# Designing a minibinder against immunity protein Imm1

The target is immunity protein Imm1 from Saccharopolyspora.

Target sequence: MEIVEPPVESIRYPEMRAEVIDAVRSLSDLDYQRRVWIRHEYPQDGFYDDLTTNVNILFDDTCVLPEPEQRVGVVLHFSEVEAIKALGEVLDPLIGELGDASDGQYLEHPQWPEVVTRAQRAYQILSRHENR

Starting binder sequence: MSIVEDAVERLAAAYEARDSGRPRRVTIPVRPGLLLHYVRRRLTVVVNKDEVDEDEYDDIADLAEALADELEARHPEFEVIRTRVKII

Structure prediction before any mutation:
């Protein structure tokens, strides 16, 4: 008798996945955004981060947004799709509204707390698959 | 070595020194008030407005393009599809 566990979908590009996780983490922490994106208080030499960097990672570089279901087996596990999609549903319209406005203008937007909340949920789910 | 050549070599060296399990991004100082940031084929020159006068911004835009060109010339594996200047 052969016992075959269901395959856990392999991640084809683990470094790209790490970039997704870092981008979602950056979106998930409002105090960090205030320190780093707004006040430029970097935790060490050679560190930089801003809103545009993370938006580009999610929408352009890894393309986990707006259609995360198409990245399963590439950078996402299937169980992560719903949380990533939910984040995109609030973030994408906000990008459409604000465009190239400053990071501070994004943080002041009434919907920004919801972006942070959904990013926190997505980060929790993404973190389940990390060796921690 | 020129400021452009020096920055490109330091960026490439910093990128190679990173932990392979971490995101492929790197940031290095170019000169006082200027950082060079690279992630996913995008190059950003970050300008501290408190250390750089506005009359230098056109020169910095030219510098950003020169950095991208030199990076691709010396290290074609880096590929640069977009450059930007970010004022902070």
């Amino acid at each position: 008798m052969e016992i075959v566990e269901p395959p856990v979908e392999s991640i084809r590009y683990p470094e790209m996945r790490a970039e997704v996780i870092d981008a979602v983490r950056s979106l998930s922490d409002l105090d960090y955004q205030r320190r780093v994106w707004i006040r430029h208080e970097y935790p060490q030499d050679g560190f930089y981060d801003d809103l545009t960097t993370n938006v580009n990672i999610l929408f352009d570089d890894t393309c986990v947004l707006p259609e995360p279901e198409q990245r399963v087996g590439v950078v996402l596990h299937f169980s992560e799709v719903e949380a990533i999609k939910a984040l995109g549903e609030v973030l994408d319209p906000l990008i459409g509204e604000l465009g190239d406005a400053s990071d501070g203008q994004y943080l002041e937007h009434p919907q920004w707390p919801e972006v942070v909340t959904r990013a926190q949920r997505a980060y929790q789910i993404l973190s389940r698959h990390e060796n921690r | 070595m020129s400021i452009v050549e020096d920055a490109v070599e330091r960026l490439a060296a910093a990128y190679e020194a990173r932990d392979s399990g971490r995101p492929r991004r790197v940031t290095i100082p170019v000169r006082p008030g200027l950082l060079l940031h690279y992630v996913r084929r995008r190059l950003t020159v970050v300008v501290n407005k408190d250390e750089v006068d506005e009359d230098e911004y056109d020169d910095i835009a030219d510098l950003a393009e020169a950095l991208a060109d030199e990076l691709e010339a010396r290290h074609p594996e880096f590929e640069v599809i977009r450059t930007r200047v970010k004022i902070i």

All structures here are computed, so every effect on binding is a prediction, not a measurement.

## The binder's sheet and second helix

With Tyr57 to Phe in place, the binder is predicted to match the starting design, which remains the incumbent, or best design so far. Neither ring makes steady contact with the target from this position in the second helix.

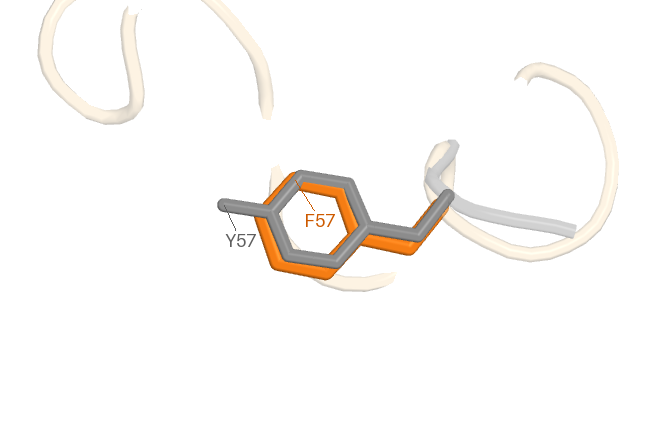
Tyr57 to Phe, with the old side chain gray and the new one orange; target residues, blue in close-ups, are too distant to appear here. The close-ups each come from a single predicted structure, whose polar contacts are dashed; the discussion ignores those that don't recur across predictions.

The predicted effect of His37 to Gly on binding is severely detrimental. The histidine, on the second strand, rests against target Tyr48, whereas the mutant cannot be placed reliably on the target. Glycine removes the ring and may also loosen the strand.

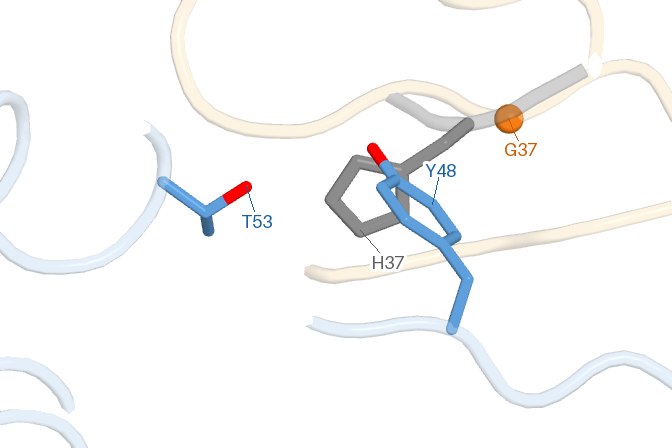
His37 to Gly, with target Tyr48 and Thr53.

Changing Ile88 to Leu loosens the binder's modeled hold. Both isomers meet target His40 from the end of the fourth strand, and binder Lys86 even gains a salt bridge to target Asp50, so the contacts do not explain the loss.

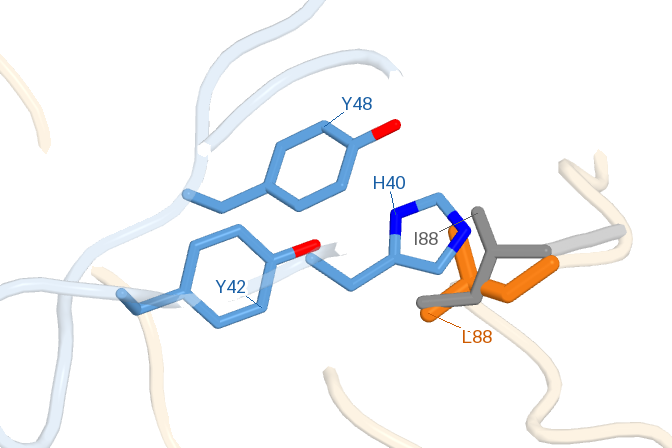
Ile88 to Leu, with target His40, Tyr42 and Tyr48.

## The loops and strands facing target Glu19 and Tyr48

For Arg40 to Gly, the computed result is a gain in binding over the incumbent. The loop arginine lies against target Glu19 and Asp61, pairing with the former; glycine only grazes Asp61. Binder Val39 now reaches target Ile57, although binder Arg42 and Lys86 lose their salt bridges to target Asp60 and Asp103, respectively. Removing bulk may let the neighboring strand settle closer. This mutant becomes the incumbent.

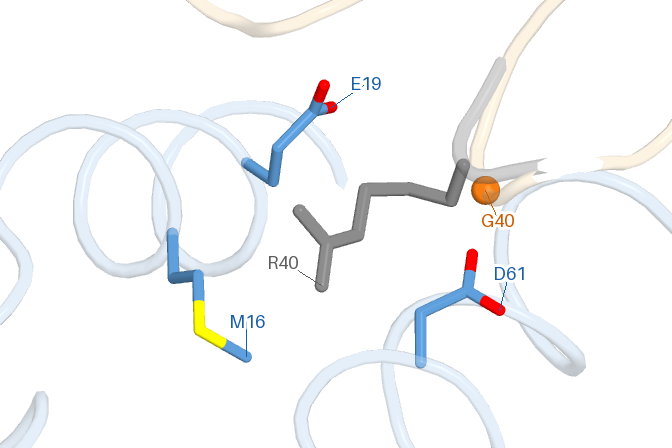
Arg40 to Gly, with target Met16, Glu19 and Asp61.

With Tyr38 to Trp, the binder is expected to underperform the incumbent. Neither second-strand residue steadily touches the target, so the cost is probably indirect: binder Thr27 leaves target Phe47, even as binder Arg42 regains target Asp60.

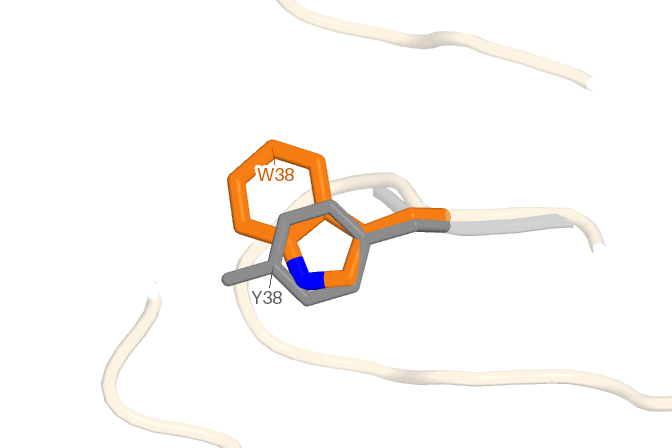
Tyr38 to Trp, with no target residue near enough to draw.

The modeled effect of Arg25 to Ser is strongly detrimental. Serine cannot keep this loop's salt bridge to target Glu19, and the binder shifts. Its Pro23 leaves target Ala18, its Arg24 loses a backbone hydrogen bond to target Glu19, and its Thr27 leaves target Phe47. The long, positive side chain seems to position the whole segment.

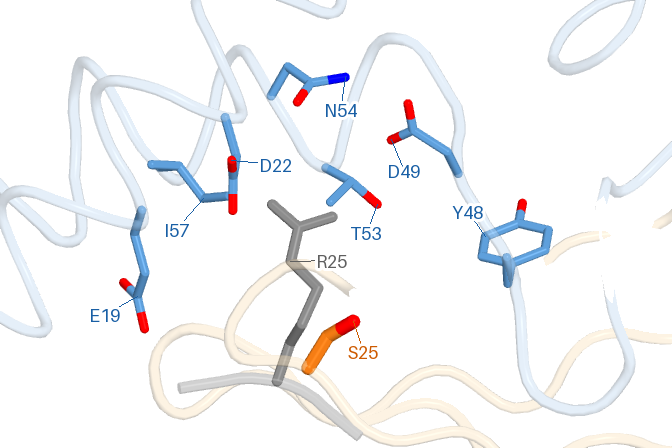
Arg25 to Ser, with target residues including Glu19, Asp22 and Tyr48.

Replacing Val46 with Tyr makes the predicted hold much looser. Valine, on the third strand, sits against target Tyr48, but the mutant yields no trustworthy bound arrangement. A large ring probably overfills the space.

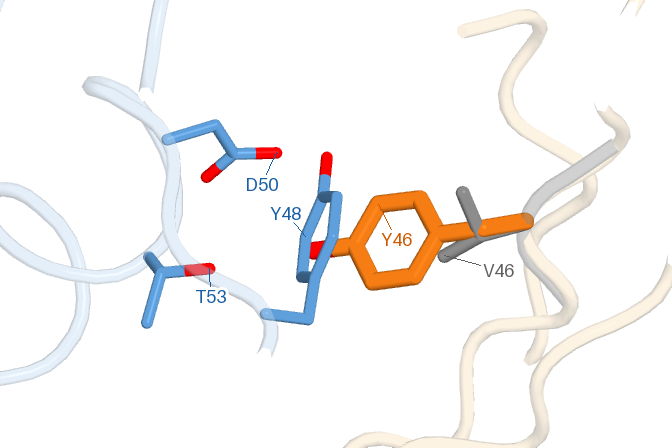
Val46 to Tyr, laid onto the incumbent's pose, with target Tyr48, Asp50 and Thr53.

For Pro23 to Asn, computed binding shows a loss relative to the incumbent. The loop proline nestles against target Ala18, Glu19 and Asp22, while asparagine merely brushes Asp22. Contacts gained elsewhere apparently cannot make up for the lost nonpolar packing or rigidity.

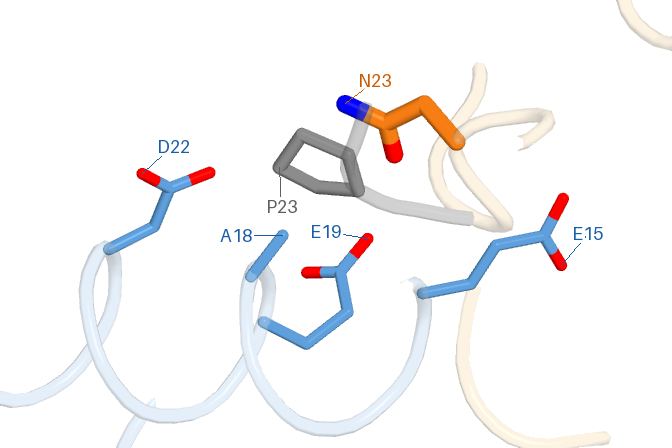
Pro23 to Asn, with target Glu15, Ala18, Glu19 and Asp22.

With Pro23 to Tyr, the binder appears to match the incumbent in predicted binding. Tyrosine trades proline's contacts for target Met16, and binder Arg24 exchanges its backbone hydrogen bond to target Glu19 for a salt bridge. The ring may supply alternative packing that asparagine cannot. Proline stays.

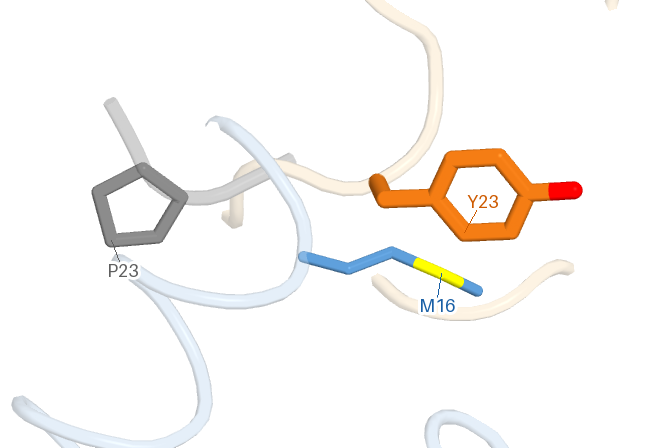
Pro23 to Tyr, with the old binder laid onto the new pose beside target Met16.

The computed effect of His37 to Arg is highly detrimental. Histidine's fit against target Tyr48 gives way to a complex that cannot be modeled with confidence. Since both glycine and arginine fare badly, the site seems to favor a compact ring.

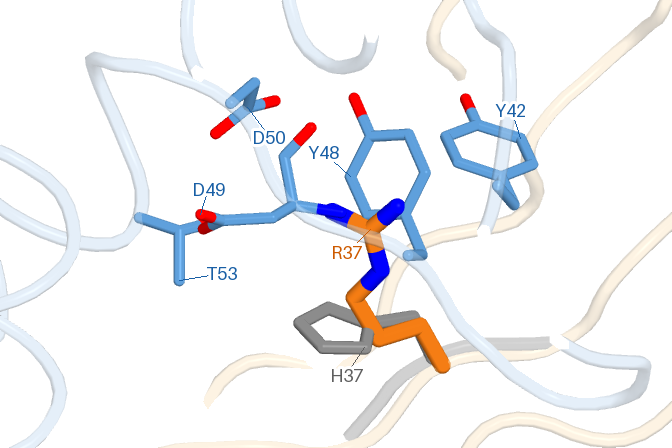
His37 to Arg, laid onto the incumbent's pose, with target residues including Tyr48, Asp50 and Thr53.

Changing Arg24 to Leu loosens the expected hold. Leucine preserves this loop position's packing against target Glu15 and its backbone hydrogen bond to target Glu19, but loses the salt bridge to Glu15. Charge is the likely difference.

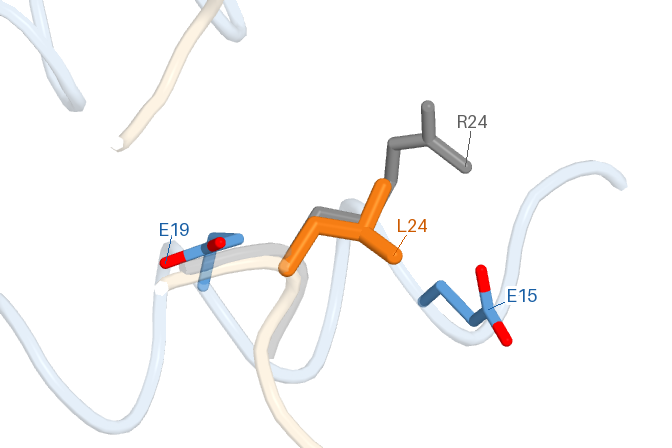
Arg24 to Leu, with target Glu15 and Glu19.

## Around target Asn56 to Asp61, and the binder's flanking positions

For Val39 to Ser, the prediction is a loss of binding. The second-strand valine presses against target Ile57, whereas the smaller, polar serine only skims target Thr53 and Ile57, suggesting that hydrophobic contact matters here. Binder Arg24 also loses its salt bridge to target Glu15.

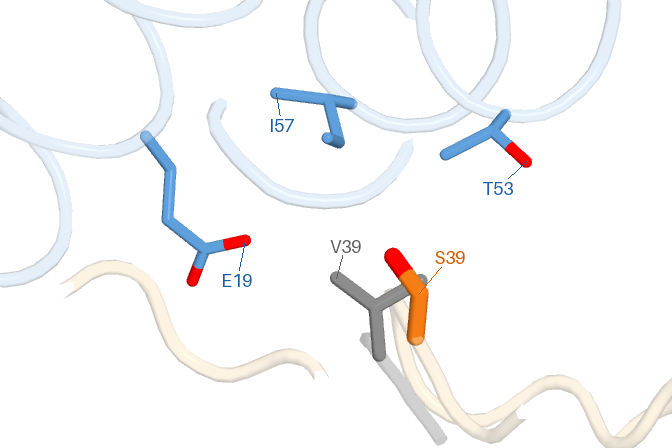
Val39 to Ser, with target Glu19, Thr53 and Ile57.

With Arg42 to Asn in place, the binder is predicted to outbind the incumbent. This third-strand position keeps its packing against target Asn56 and adds a hydrogen bond to it. It gives up a salt bridge to target Asp61, but binder Arg41 takes that over and also hydrogen-bonds to the aspartate's backbone. Binder Thr27 leaves target Phe47 and bonds to the backbone of target Gly46. The short amide may suit Asn56 while freeing Asp61 for the neighboring arginine. The new incumbent carries both Gly40 and Asn42.

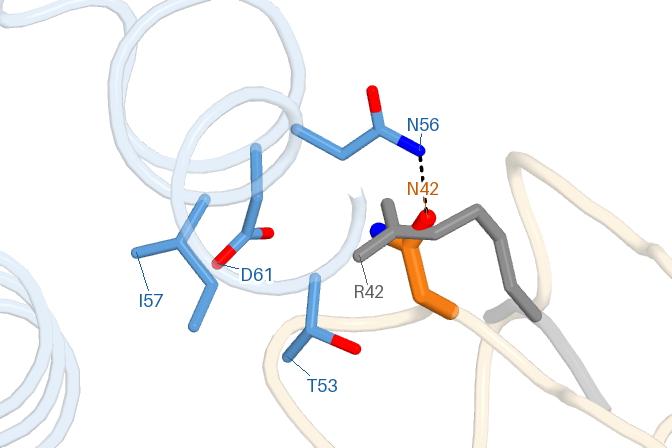
Arg42 to Asn, with target Thr53, Asn56, Ile57 and Asp61.

The modeled effect of Lys49 to Arg is neutral. The replacement conserves charge at a loop position where neither residue has a lasting target partner, and lysine is retained.

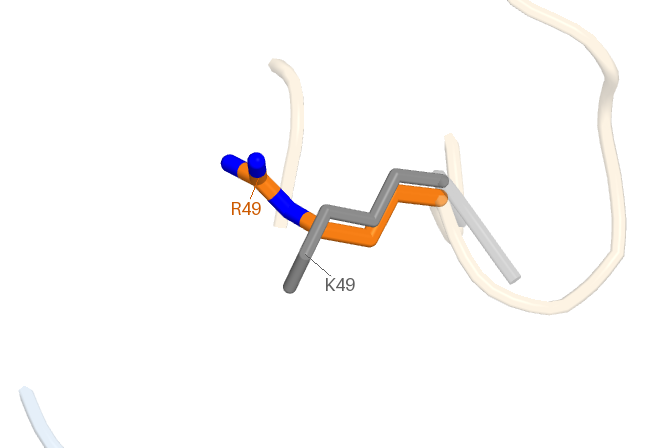
Lys49 to Arg, with no target residue near enough to draw.

Replacing Arg25 with Trp weakens the computed hold. In this incumbent the arginine pairs with target Asp22; the uncharged indole makes only glancing contacts, including with target Glu19, Tyr48 and Ile57. Binder Arg24 loses target Glu15, and new salt bridges from binder Arg22 apparently do not compensate.

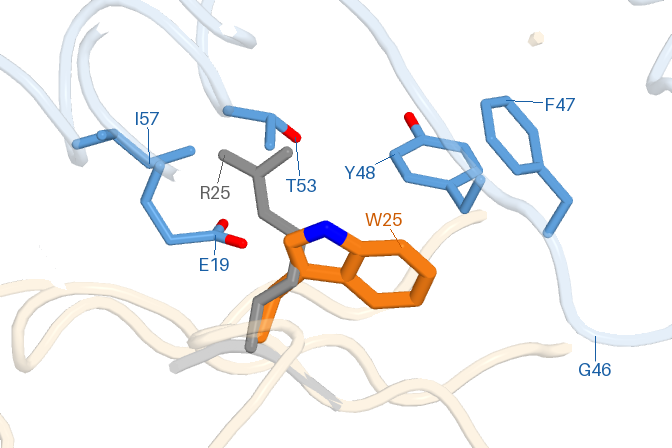
Arg25 to Trp, with the old binder laid onto the new pose and target residues including Glu19, Tyr48 and Ile57.

For Tyr57 to Phe, now made in the current incumbent, predicted binding again shows parity. The helix position still has no stable contact with the target, and tyrosine remains.

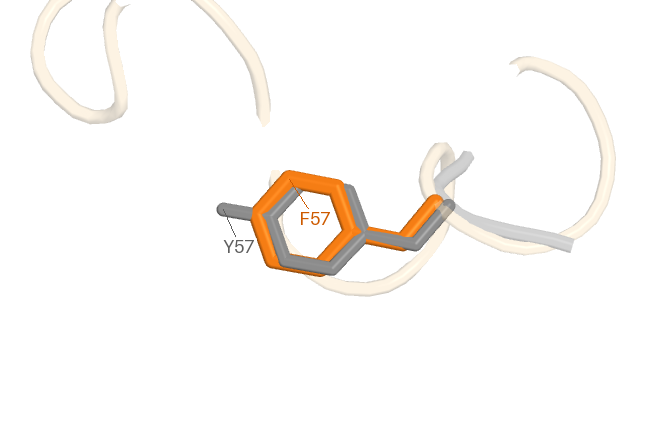
Tyr57 to Phe, with the target too distant to draw.

With Arg41 to His, the binder is expected to fall far short of the incumbent. The loop arginine engages target Asp61 through packing, a salt bridge and a hydrogen bond to its backbone; histidine scarcely reaches it. Binder Ile81 also leaves target Asp60 and Asp61. Histidine probably lacks both the length and the charge required.

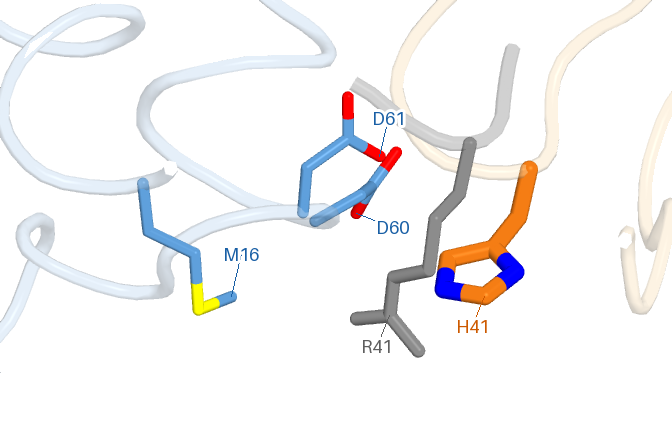
Arg41 to His, with target Met16, Asp60 and Asp61.

The predicted effect of Gly40 to Val is sharply detrimental. Valine lies against target Glu19 and Asp61, which glycine hardly meets, but binder Arg41 and Arg24 lose their salt bridges to target Asp61 and Glu15, respectively. Glycine's advantage over both valine and arginine suggests that this loop needs minimal bulk or unusual backbone freedom.

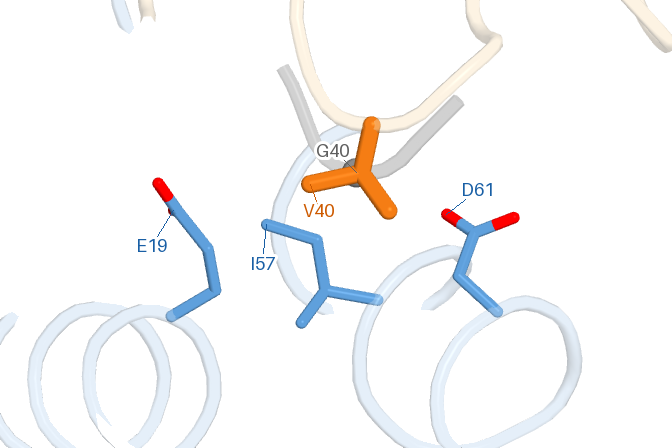
Gly40 to Val, with target Glu19, Ile57 and Asp61.

Changing Arg25 to Lys leaves the modeled hold neither tighter nor looser. Lysine keeps the salt bridge to target Asp22. Alongside the serine and tryptophan mutants, this points to positive charge as the useful property. Arginine stays.

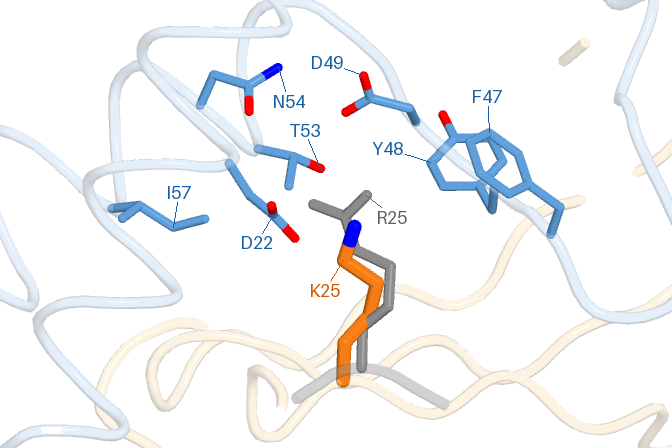
Arg25 to Lys, with target residues including Asp22, Tyr48 and Asp49.

## The interface as a whole

The best design combines Arg40 to Gly with Arg42 to Asn. It is predicted to bind far better than the starting design, and its interface is modeled with confidence.

Final binder sequence: MSIVEDAVERLAAAYEARDSGRPRRVTIPVRPGLLLHYVGRNLTVVVNKDEVDEDEYDDIADLAEALADELEARHPEFEVIRTRVKII

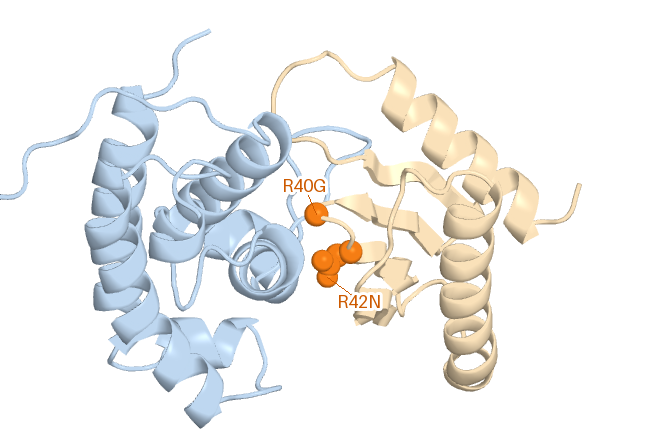
The final complex, with the target pale blue, the binder pale orange and side chains that differ from the start as orange spheres.

The predictions favor long, positive side chains placed to meet Imm1's acidic residues: binder Arg24 at target Glu15 and Glu19, Arg or Lys at binder position 25 for target Asp22, and binder Arg41 at target Asp61. Binder Arg82, Arg84 and Lys86 also pair with target Asp60, Asp50 and Asp103, respectively, although no mutant tests them. More arginine is not always better, since the models prefer glycine at binder position 40 and, at 42, a short amide that hydrogen-bonds to target Asn56.

Across the sheet, the predictions favor compact packing: binder His37 and Val46 against target Tyr48, binder Val39 against target Ile57, and binder Ile88 against target His40. In the loop, binder position 23 accepts proline or tyrosine. The binder replacements they disfavor most are Gly or Arg at 37, Tyr at 46, Val at 40, Ser at 25 and His at 41, which suggests avoiding added bulk at the close-fitting sites and preserving the ring and charges that anchor the interface.